The surface this binder covers is a mixed one: a greasy patch of leucine, isoleucine and valine, bordered by charged lysines, aspartates and glutamates. The target is an ArsR family transcriptional regulator from Methanobrevibacter, and the binder is a nanobody. Both the structures and the binding outcomes below are computed from modelled complexes, not measured at the bench.

Target sequence: MISLIMKSNFSIMENKYIDEIGFVKISEQRQKIMKDLKDKLKIPTEIAKSTNMSVSEVSRSLRTLKDKKLVICLNEDKRVGRVYTLTEKGKEVLKYIE

Starting binder sequence: QVQLQESGGGLVQAGGSLRLSCAASGNTSNIDVGGWYRQAPGKEREFVAGILGRSTYIADSVKGRFTISRDNAKNTVYLQMNSLKPEDTAVYYCAALDTFEGPTYWGQGTQVTVSS

Backbone model:
């Protein structure tokens, strides 16, 4: 009987954010950005420096992460200097990436 | 529900200082992010400062003059405003963000008026 192995895989499949976990796991860029935002408030230029990504790459990834409600923006009305952090959903998803 | 109460606003001369307080009460267990916004007459509300744990952000327009801090024991967020200018005149609103699927909570605002 291999119930321990099946229970481990079953626990992952039972996670209500399994689609979001997959969404992040397929992209190294999304993983880097989410790890960089853990417990921090950052703008795209700061994220770009920390992750060694271009600001354009960071901004595009932040948009997709925001659409999935994995990050939030504190000042949506600004074109430049938008401040981001993880949502609680994003923090939960990140547990399965680390 | 979360209730936010601002205090510390008022009239101050240019170059002076004020410290705004935002006390949170109610069910604050899911409130991670605190912030300050301001709205001058005839203008849109703008972000001034945010705080998450020890991480802070200050808007460029007030960077070097304003700082934000938190006292978790009192469930209170502070905005220290130094070297005030007439352009800082606005109603200042605190906000608390429930990032778990809840709404943003707003205080009623406190008037800051900086005279020449």
């Amino acid at each position: 009987m291999i119930s321990l192995i099946m229970k481990s895989n079953f626990s992952i499949m039972e996670n209500k954010y399994i689609d979001e976990i997959g969404f992040v796991k397929i992209s190294e860029q999304r993983q880097k950005i989410m790890k960089d935002l853990k417990d921090k408030l950052k703008i795209p230029t700061e994220i770009a420096k920390s992750t060694n990504m271009s600001v354009s790459e960071v901004s595009r990834s932040l948009r997709t992460l925001k659409d999935k409600k994995l990050v939030i923006c504190l000042n949506e009305d600004k074109r430049v200097g938008r401040v981001y952090t993880l949502t609680e959903k994003g923090k939960e998803v990140l547990k399965y990436i680390e | 529900q979360v209730q936010l109460q601002e205090s510390g606003g008022g009239l101050v001369q240019a170059g002076g200082s004020l410290r705004l307080s935002c006390a949170a009460s109610g069910n604050t267990s899911n409130i991670d992010v605190g912030g300050w916004y301001r709205q001058a007459p005839g203008k849109e509300r703008e972000f001034v400062a945010g705080i998450l744990g020890r991480s802070t952000y200050i808007a460029d327009s007030v960077k070097g003059r304003f700082t934000i801090s938190r006292d978790n024991a009192k469930n209170t967020v502070y905005l220290q405003m130094n070297s005030l200018k007439p352009e800082d005149t606005a109603v200042y609103y605190c906000a608390a963000l429930d990032t778990f699927e809840g709404p943003t909570y707003w205080g009623q605002g406190t008037q800051v008026t900086v005279s020449s």

Residues are numbered sequentially along each chain as shown, not by an antibody scheme.

On the target, L74 sits at the middle of the greasy patch, with I72 and V83 nearby. The loop from D39 to I43 lies to one side, and T87 and E88 to the other. In the starting binder, V33 (CDR1), F47 (framework) and L97 (CDR3) all pack on L74, while framework Y37 hydrogen-bonds to its backbone. CDR2 covers the D39–I43 loop through L52, S55 and Y57. CDR3 reaches E88 through T99 and F100. This is our first template, and each design is compared with the template of its moment.

The first mutation is L to K at position 52, in CDR2. Here is what it does to this binder: it raises the predicted affinity. The template's L52 packs on the target's D39, K40, L41 and T85. K52 keeps D39, L41 and T85, and adds hydrogen bonds to T85 and to the backbone of L86. A salt bridge between the binder's D32 and the target's K91 disappears. A likely reason for the gain is that lysine offers a positive charge beside D39 and a polar group that leucine lacks. K52 joins the template.

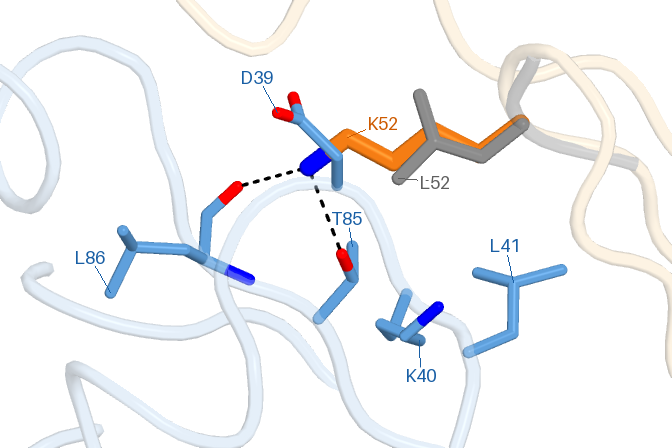
L to K at position 52, with target residues D39, K40, L41, T85 and L86; the old side chain is gray, the new one orange and the target blue. The close-ups each come from a single predicted structure, whose polar contacts are dashed; a bond that most other predictions lack is treated as absent in the text.

Next comes L to F at position 97, in CDR3. With this mutation, the complex with the target is predicted to form more readily. L97 packs on L74 in the template; F97 packs on both I72 and L74, and the binder's Y37 now packs on L74 too. The larger aromatic ring probably covers more of the greasy patch. F97 is carried forward.

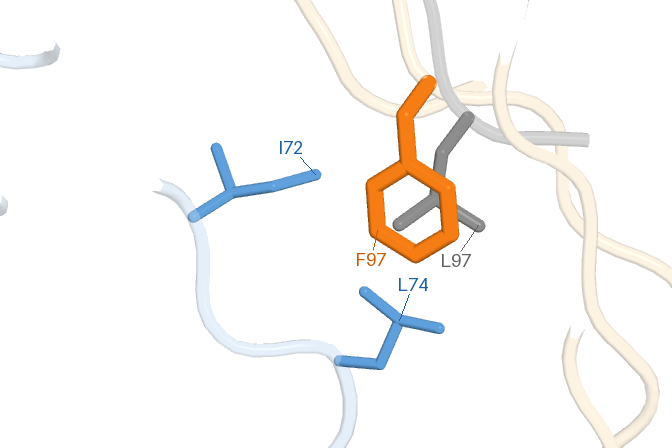
L to F at position 97, with target residues I72 and L74.

Now take F to Y at position 100, also in CDR3. In comparison to the template, this design shows no real change in predicted affinity. F100 packs on E88. Y100 does the same and adds a hydrogen bond to the target's K16, while K52 gains one to the backbone of K38. Against that, Y37 no longer packs on L74. The gains and the loss may roughly cancel. The template keeps F100.

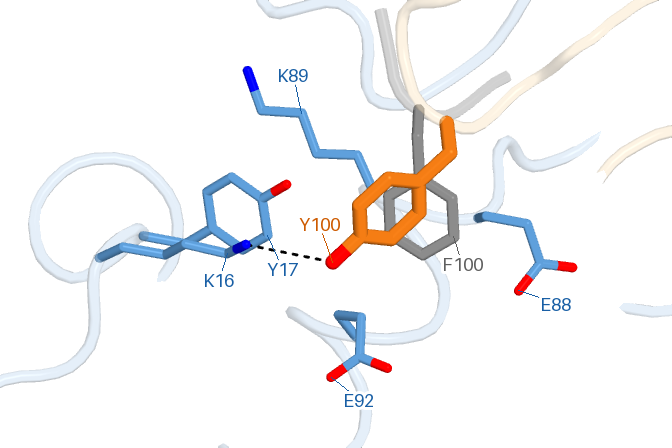
F to Y at position 100, with target residues K16, Y17, E88, K89 and E92.

The next mutation is S to E at position 55, in CDR2. It seems to hurt binding badly, according to the prediction. S55 packs on K40, and its side chain hydrogen-bonds to the backbone of L41. E55 has neither contact, only a marginal one with K78, and the whole binder shifts on the target. K52 loses D39, and the binder's E101 loses K69. Charge alone explains this poorly, since K40 is positive; the extra length of glutamate may be the trouble. S55 stays.

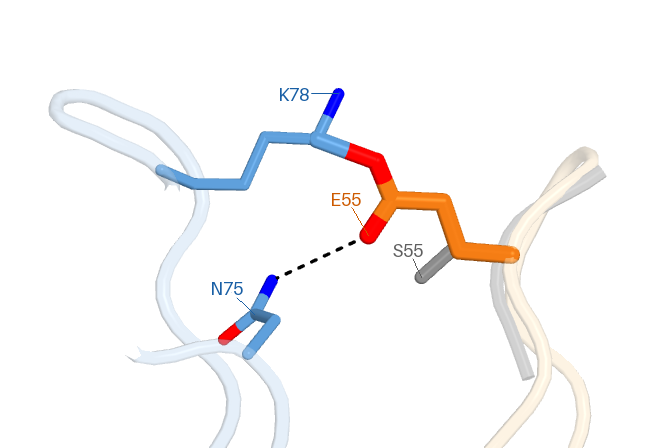
S to E at position 55, with the old binder laid onto the new pose and target residues N75 and K78.

The next design carries four mutations: I to V at 51, Y to M at 57, F to M at 97 and T to R at 99. When they are introduced together, predicted binding is greatly weakened. V51 touches L41 as lightly as I51 did. M57 keeps Y57's packing on L41, I43 and V83 and adds K42, and M97 still packs on I72 and L74. The visible loss is at 99: T99 packs on T87 and pairs backbone to backbone with E88, whereas R99 only grazes E88. That makes position 99 a suspect, but nothing here isolates it. The template is unchanged.

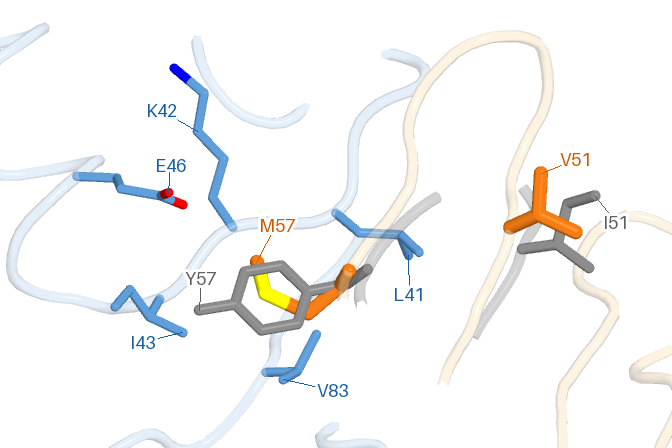
Y to M at position 57 and I to V at position 51, with target residues L41, K42, I43, E46 and V83.

Turn to CDR1, and V to N at position 33. Here is what the swap does: it lowers the predicted affinity sharply. V33 packs on L74 in the template. With N33, the model can't place the binder with any certainty, so there are no new contacts to read. A plausible reason is that a polar amide suits a greasy neighbour like L74 poorly. V33 stays.

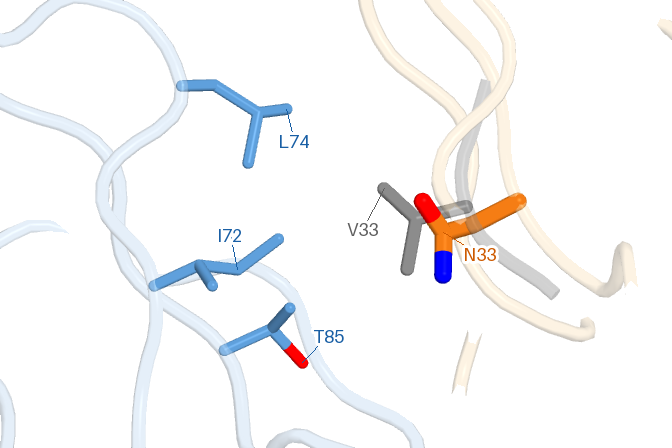
V to N at position 33, with the variant laid onto the earlier design's pose and target residues I72, L74 and T85.

Back in CDR2, consider Y to N at position 57. The complex is predicted to form about as readily as before. Y57 packs on L41, I43 and V83. N57 keeps only V83, but hydrogen-bonds to the backbone of L41 and to E46. Elsewhere, Y37 loses its packing on L74 and E101 loses K69. Polar contacts seem able to stand in for greasy ones here. The template keeps Y57.

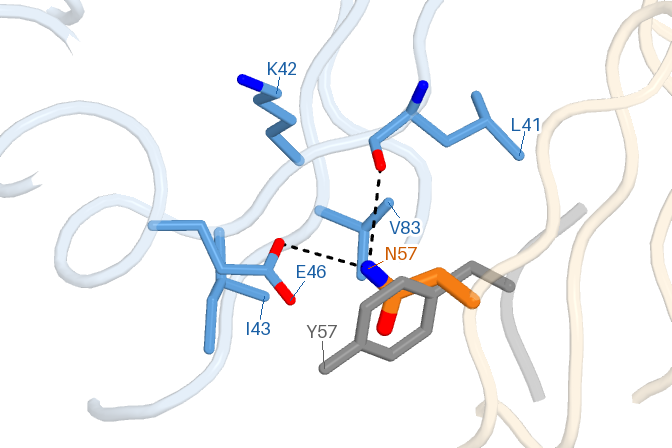
Y to N at position 57, with target residues L41, K42, I43, E46 and V83.

The next design combines D to Y at 32, Y to N at 57, F to W at 97 and F to W at 100. In comparison to the template, it shows essentially no change in predicted affinity. D32 sits near the like-charged E88; Y32 packs on I72, T87 and E88 instead. N57 makes the same contacts as in the previous design, and W97 still packs on I72 and L74. W100 trades E88 for K69, and T99 loses both T87 and its backbone pairing with E88. New contacts and lost ones may offset each other, though the separate effects can't be read. The template stands.

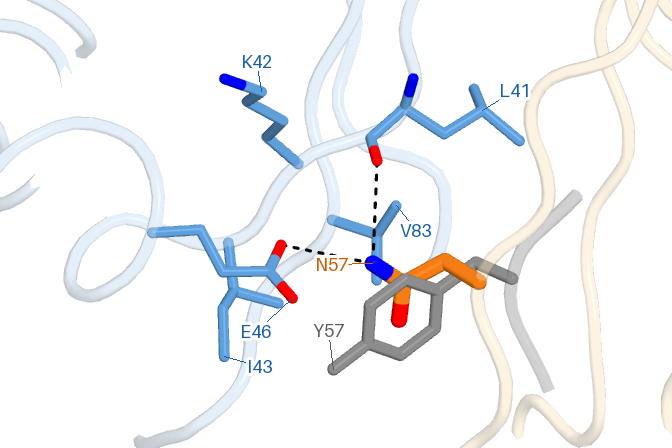
Y to N at position 57 within the four-mutation design, with target residues L41, K42, I43, E46 and V83.

Another set of four follows: D to R at 32, G to S at 34, T to N at 99 and E to N at 101. The combination seems to hurt binding severely in the prediction. In the template, T99 holds T87 and the backbone of E88, while E101 packs on K69 and forms a salt bridge with K89. G34 has no steady contact with the target. The variant has no reliable modelled placement, so we can't say which mutation is responsible. All four are dropped.

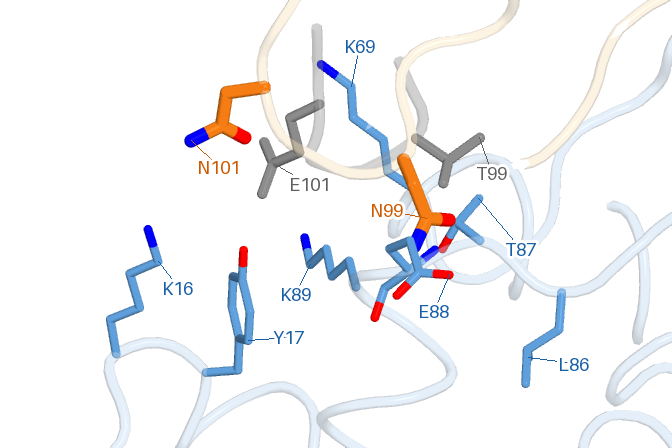
T to N at position 99 and E to N at position 101, with the variant laid onto the earlier design's pose and target residues K16, Y17, K69, L86, T87, E88 and K89.

Now G to T at 34, Y to L at 57, G to M at 102 and P to A at 103. When these enter the template together, predicted binding is improved. L57 packs on L41, K42 and V83, giving up I43. M102 packs on K69, I72 and T87, where G102 touched nothing steadily. Positions 34 and 103 have no steady contact before or after. V33 gains L41, while T99 loses its backbone pairing with E88 and E101 loses K69. The new packing by M102 is a reasonable candidate for the gain, but the four aren't separated. All four join the template.

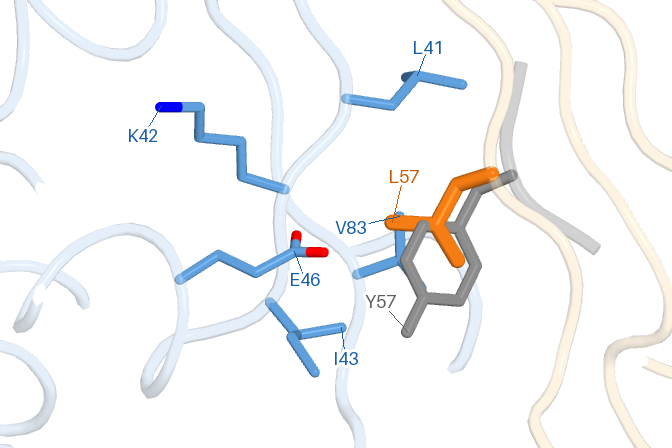
Y to L at position 57, with target residues L41, K42, I43, E46 and V83.

On this new template, try I to V at position 51 alone. Here is what it does: it leaves predicted affinity about where it was. Both I51 and V51 only brush L41, and M102 loses its contact with K69. Valine is a slightly smaller greasy side chain, so little may have changed locally. I51 stays.

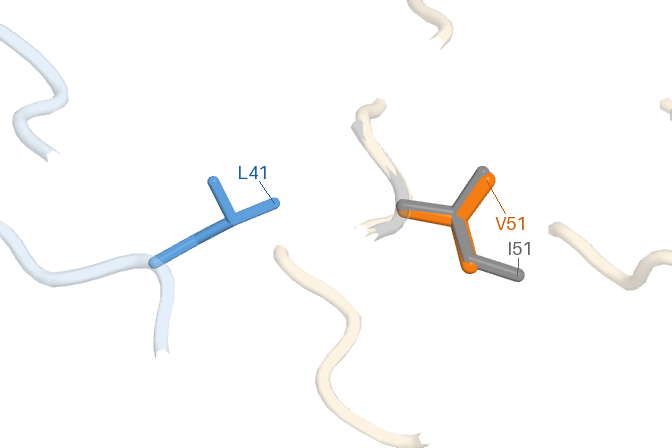
I to V at position 51, with target residue L41.

The next design has K to M at 52, S to W at 55, L to W at 57 and M to W at 102. This complex is predicted to form far less readily. The template's K52 bonds to T85 and the backbone of L86, S55 to the backbone of L41, and L57 and M102 supply greasy packing. No trustworthy pose emerges for the variant. Three bulky tryptophans may crowd the interface, and methionine can't replace lysine's charge, but the causes can't be divided. The template is unchanged.

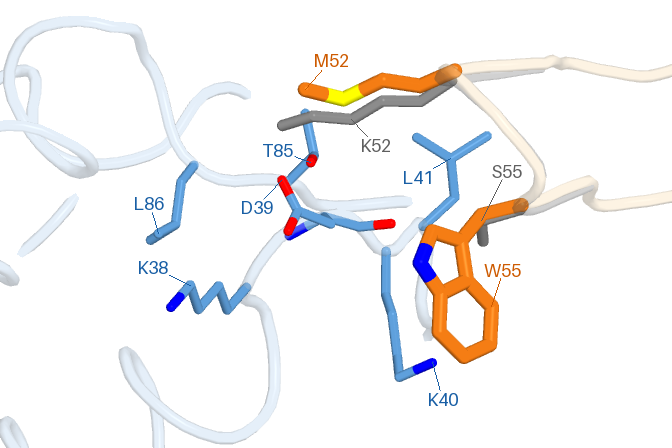
K to M at position 52 and S to W at position 55, with the variant laid onto the earlier design's pose and target residues K38, D39, K40, L41, T85 and L86.

Return to position 55 with S to D. In comparison to the template, this design shows no notable change in predicted affinity. D55 keeps both of S55's contacts, the packing on K40 and the hydrogen bond to the backbone of L41, while L57 loses K42. Aspartate is shorter than glutamate, which may be why it fits where E55 did not. The template keeps S55.

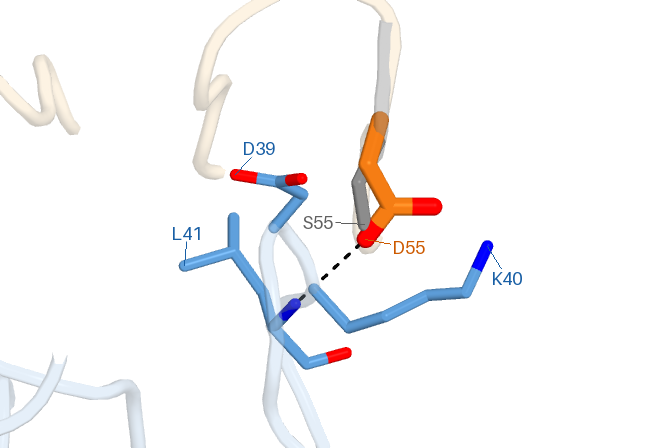
S to D at position 55, with target residues D39, K40 and L41.

Next is G to S at position 50, in CDR2. This mutation seems to hurt binding in the prediction, plainly though not drastically. G50 only brushes L41; S50 lightly touches L41, L74 and V83. Meanwhile V33 loses L41 and F47 loses L74. The added side chain may push its greasy neighbours off the patch. G50 stays.

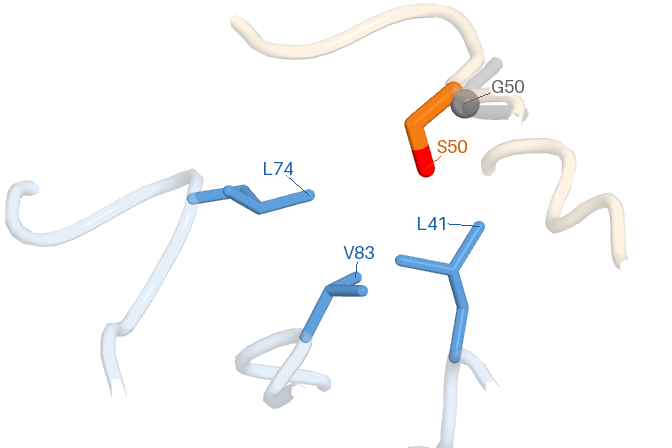
G to S at position 50, with target residues L41, L74 and V83.

Position 52 comes up again, now K to A. When this mutation is introduced into the template, predicted binding is greatly weakened. K52's contacts with D39, L41, T85 and L86 all go; A52 packs on L74 instead, and the binder shifts. V33 loses L41, F47 loses N75, and E44 moves away from the like-charged D77. Alanine has neither the reach nor the charge of lysine, which probably matters here. K52 stays.

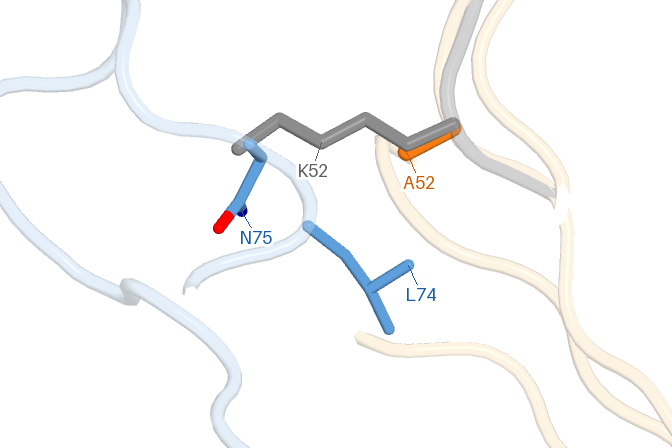
K to A at position 52, with the old binder laid onto the new pose and target residues L74 and N75.

In CDR3, consider E to S at position 101. Here is what it does: it keeps predicted affinity about the same. In the current template E101 has no steady contact, and neither does S101. T99 regains its backbone pairing with E88, without a visible benefit. The template keeps E101.

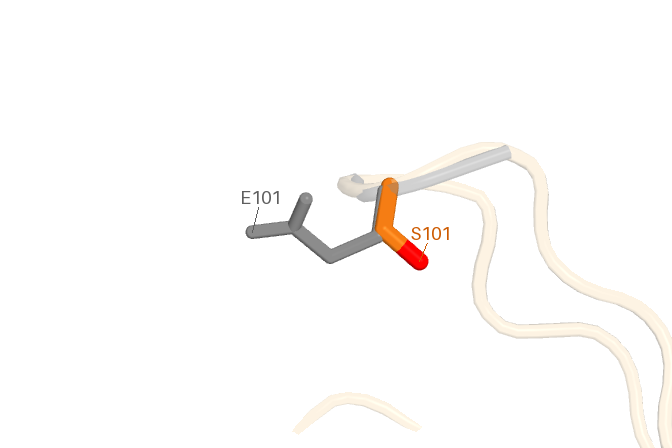
E to S at position 101, with no target residue close enough to be drawn.

Beside it, F to M at position 100. The complex is predicted to form about as readily as before. F100 and M100 both pack on E88, so one sizeable greasy side chain seems to serve as well as the other. F100 stays.

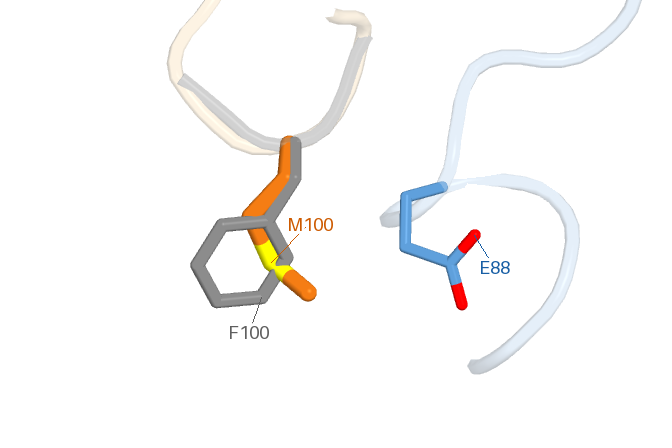
F to M at position 100, with target residue E88.

Position 51 again, this time I to P. In comparison to the template, this design shows a large loss of predicted affinity. I51 barely meets L41, so lost contact is a weak explanation, and the model finds no dependable placement for the variant. Proline's rigid backbone may disturb the CDR2 loop. I51 stays.

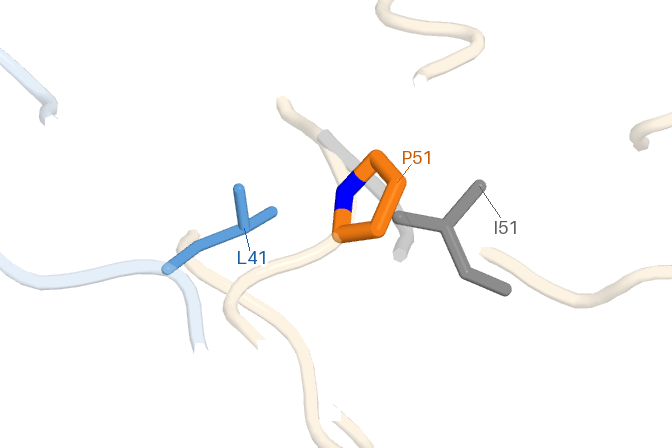
I to P at position 51, with the variant laid onto the earlier design's pose and target residue L41.

Then a design with V to T at 33, S to T at 55, T to E at 99 and F to N at 100. Together they seem to hurt binding badly, again as a prediction. In the template V33 packs on L41 and L74, S55 holds K40 and the backbone of L41, T99 packs on I72 and T87 and bonds to the backbone of E88, and F100 packs on E88. The variant has no settled pose. E99 would put a negative charge near E88, one possible cause among four. The template is unchanged.

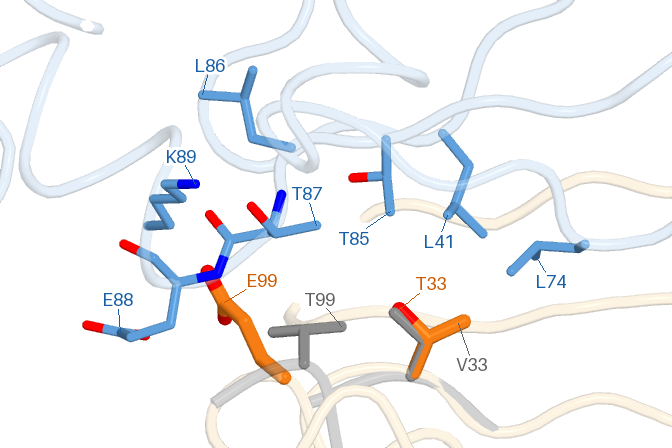
T to E at position 99 and V to T at position 33, with the variant laid onto the earlier design's pose and target residues L41, L74, T85, L86, T87, E88 and K89.

The best design overall is therefore the template as it now stands, carrying K52, F97, T34, L57, M102 and A103. It is predicted to bind far better than the starting binder.

Best binder sequence: QVQLQESGGGLVQAGGSLRLSCAASGNTSNIDVTGWYRQAPGKEREFVAGIKGRSTLIADSVKGRFTISRDNAKNTVYLQMNSLKPEDTAVYYCAAFDTFEMATYWGQGTQVTVSS

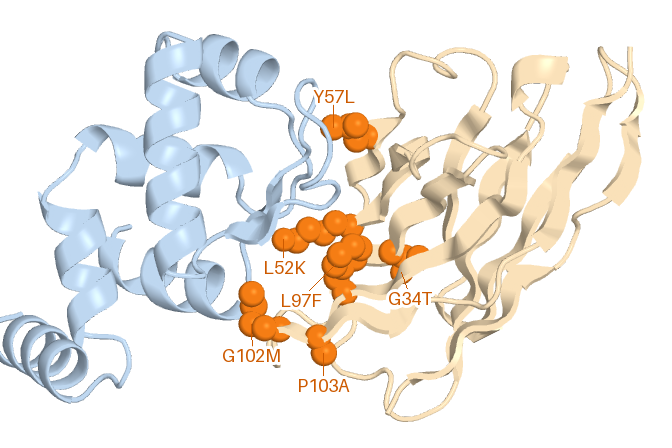
The whole complex, target pale blue and binder pale orange, with the side chains that differ from the start as orange spheres.

What does this target want from a binder? At its centre, the predictions favor greasy side chains against L74 and its neighbours. Position 33 wants to stay hydrophobic: asparagine alone is predicted to be very costly, and threonine appears only in a failed combination. Position 97 favors phenylalanine over leucine, while methionine and tryptophan there were tried only in company.

At the edge, position 52 gives the clearest lesson. Lysine is favored beside D39, T85 and L86, and both leucine and alanine are predicted to do worse. Position 55 wants something small that reaches the backbone of L41: serine and aspartate serve equally, but glutamate does not.

Some positions are forgiving. Position 57 accepts tyrosine or asparagine, and leucine arrived with a gain it shares with three other mutations. Position 100 takes phenylalanine, tyrosine or methionine. Methionine at 102 looks useful for its packing on K69, I72 and T87, though its own share of the gain is unproven.

As for what to avoid, the predictions speak against a side chain at position 50, where serine is worse than glycine, and against proline at 51, where valine is harmless. Be wary at position 99 as well: arginine, asparagine and glutamate each appear in a design that fails, always with other mutations, so keeping threonine is the cautious choice.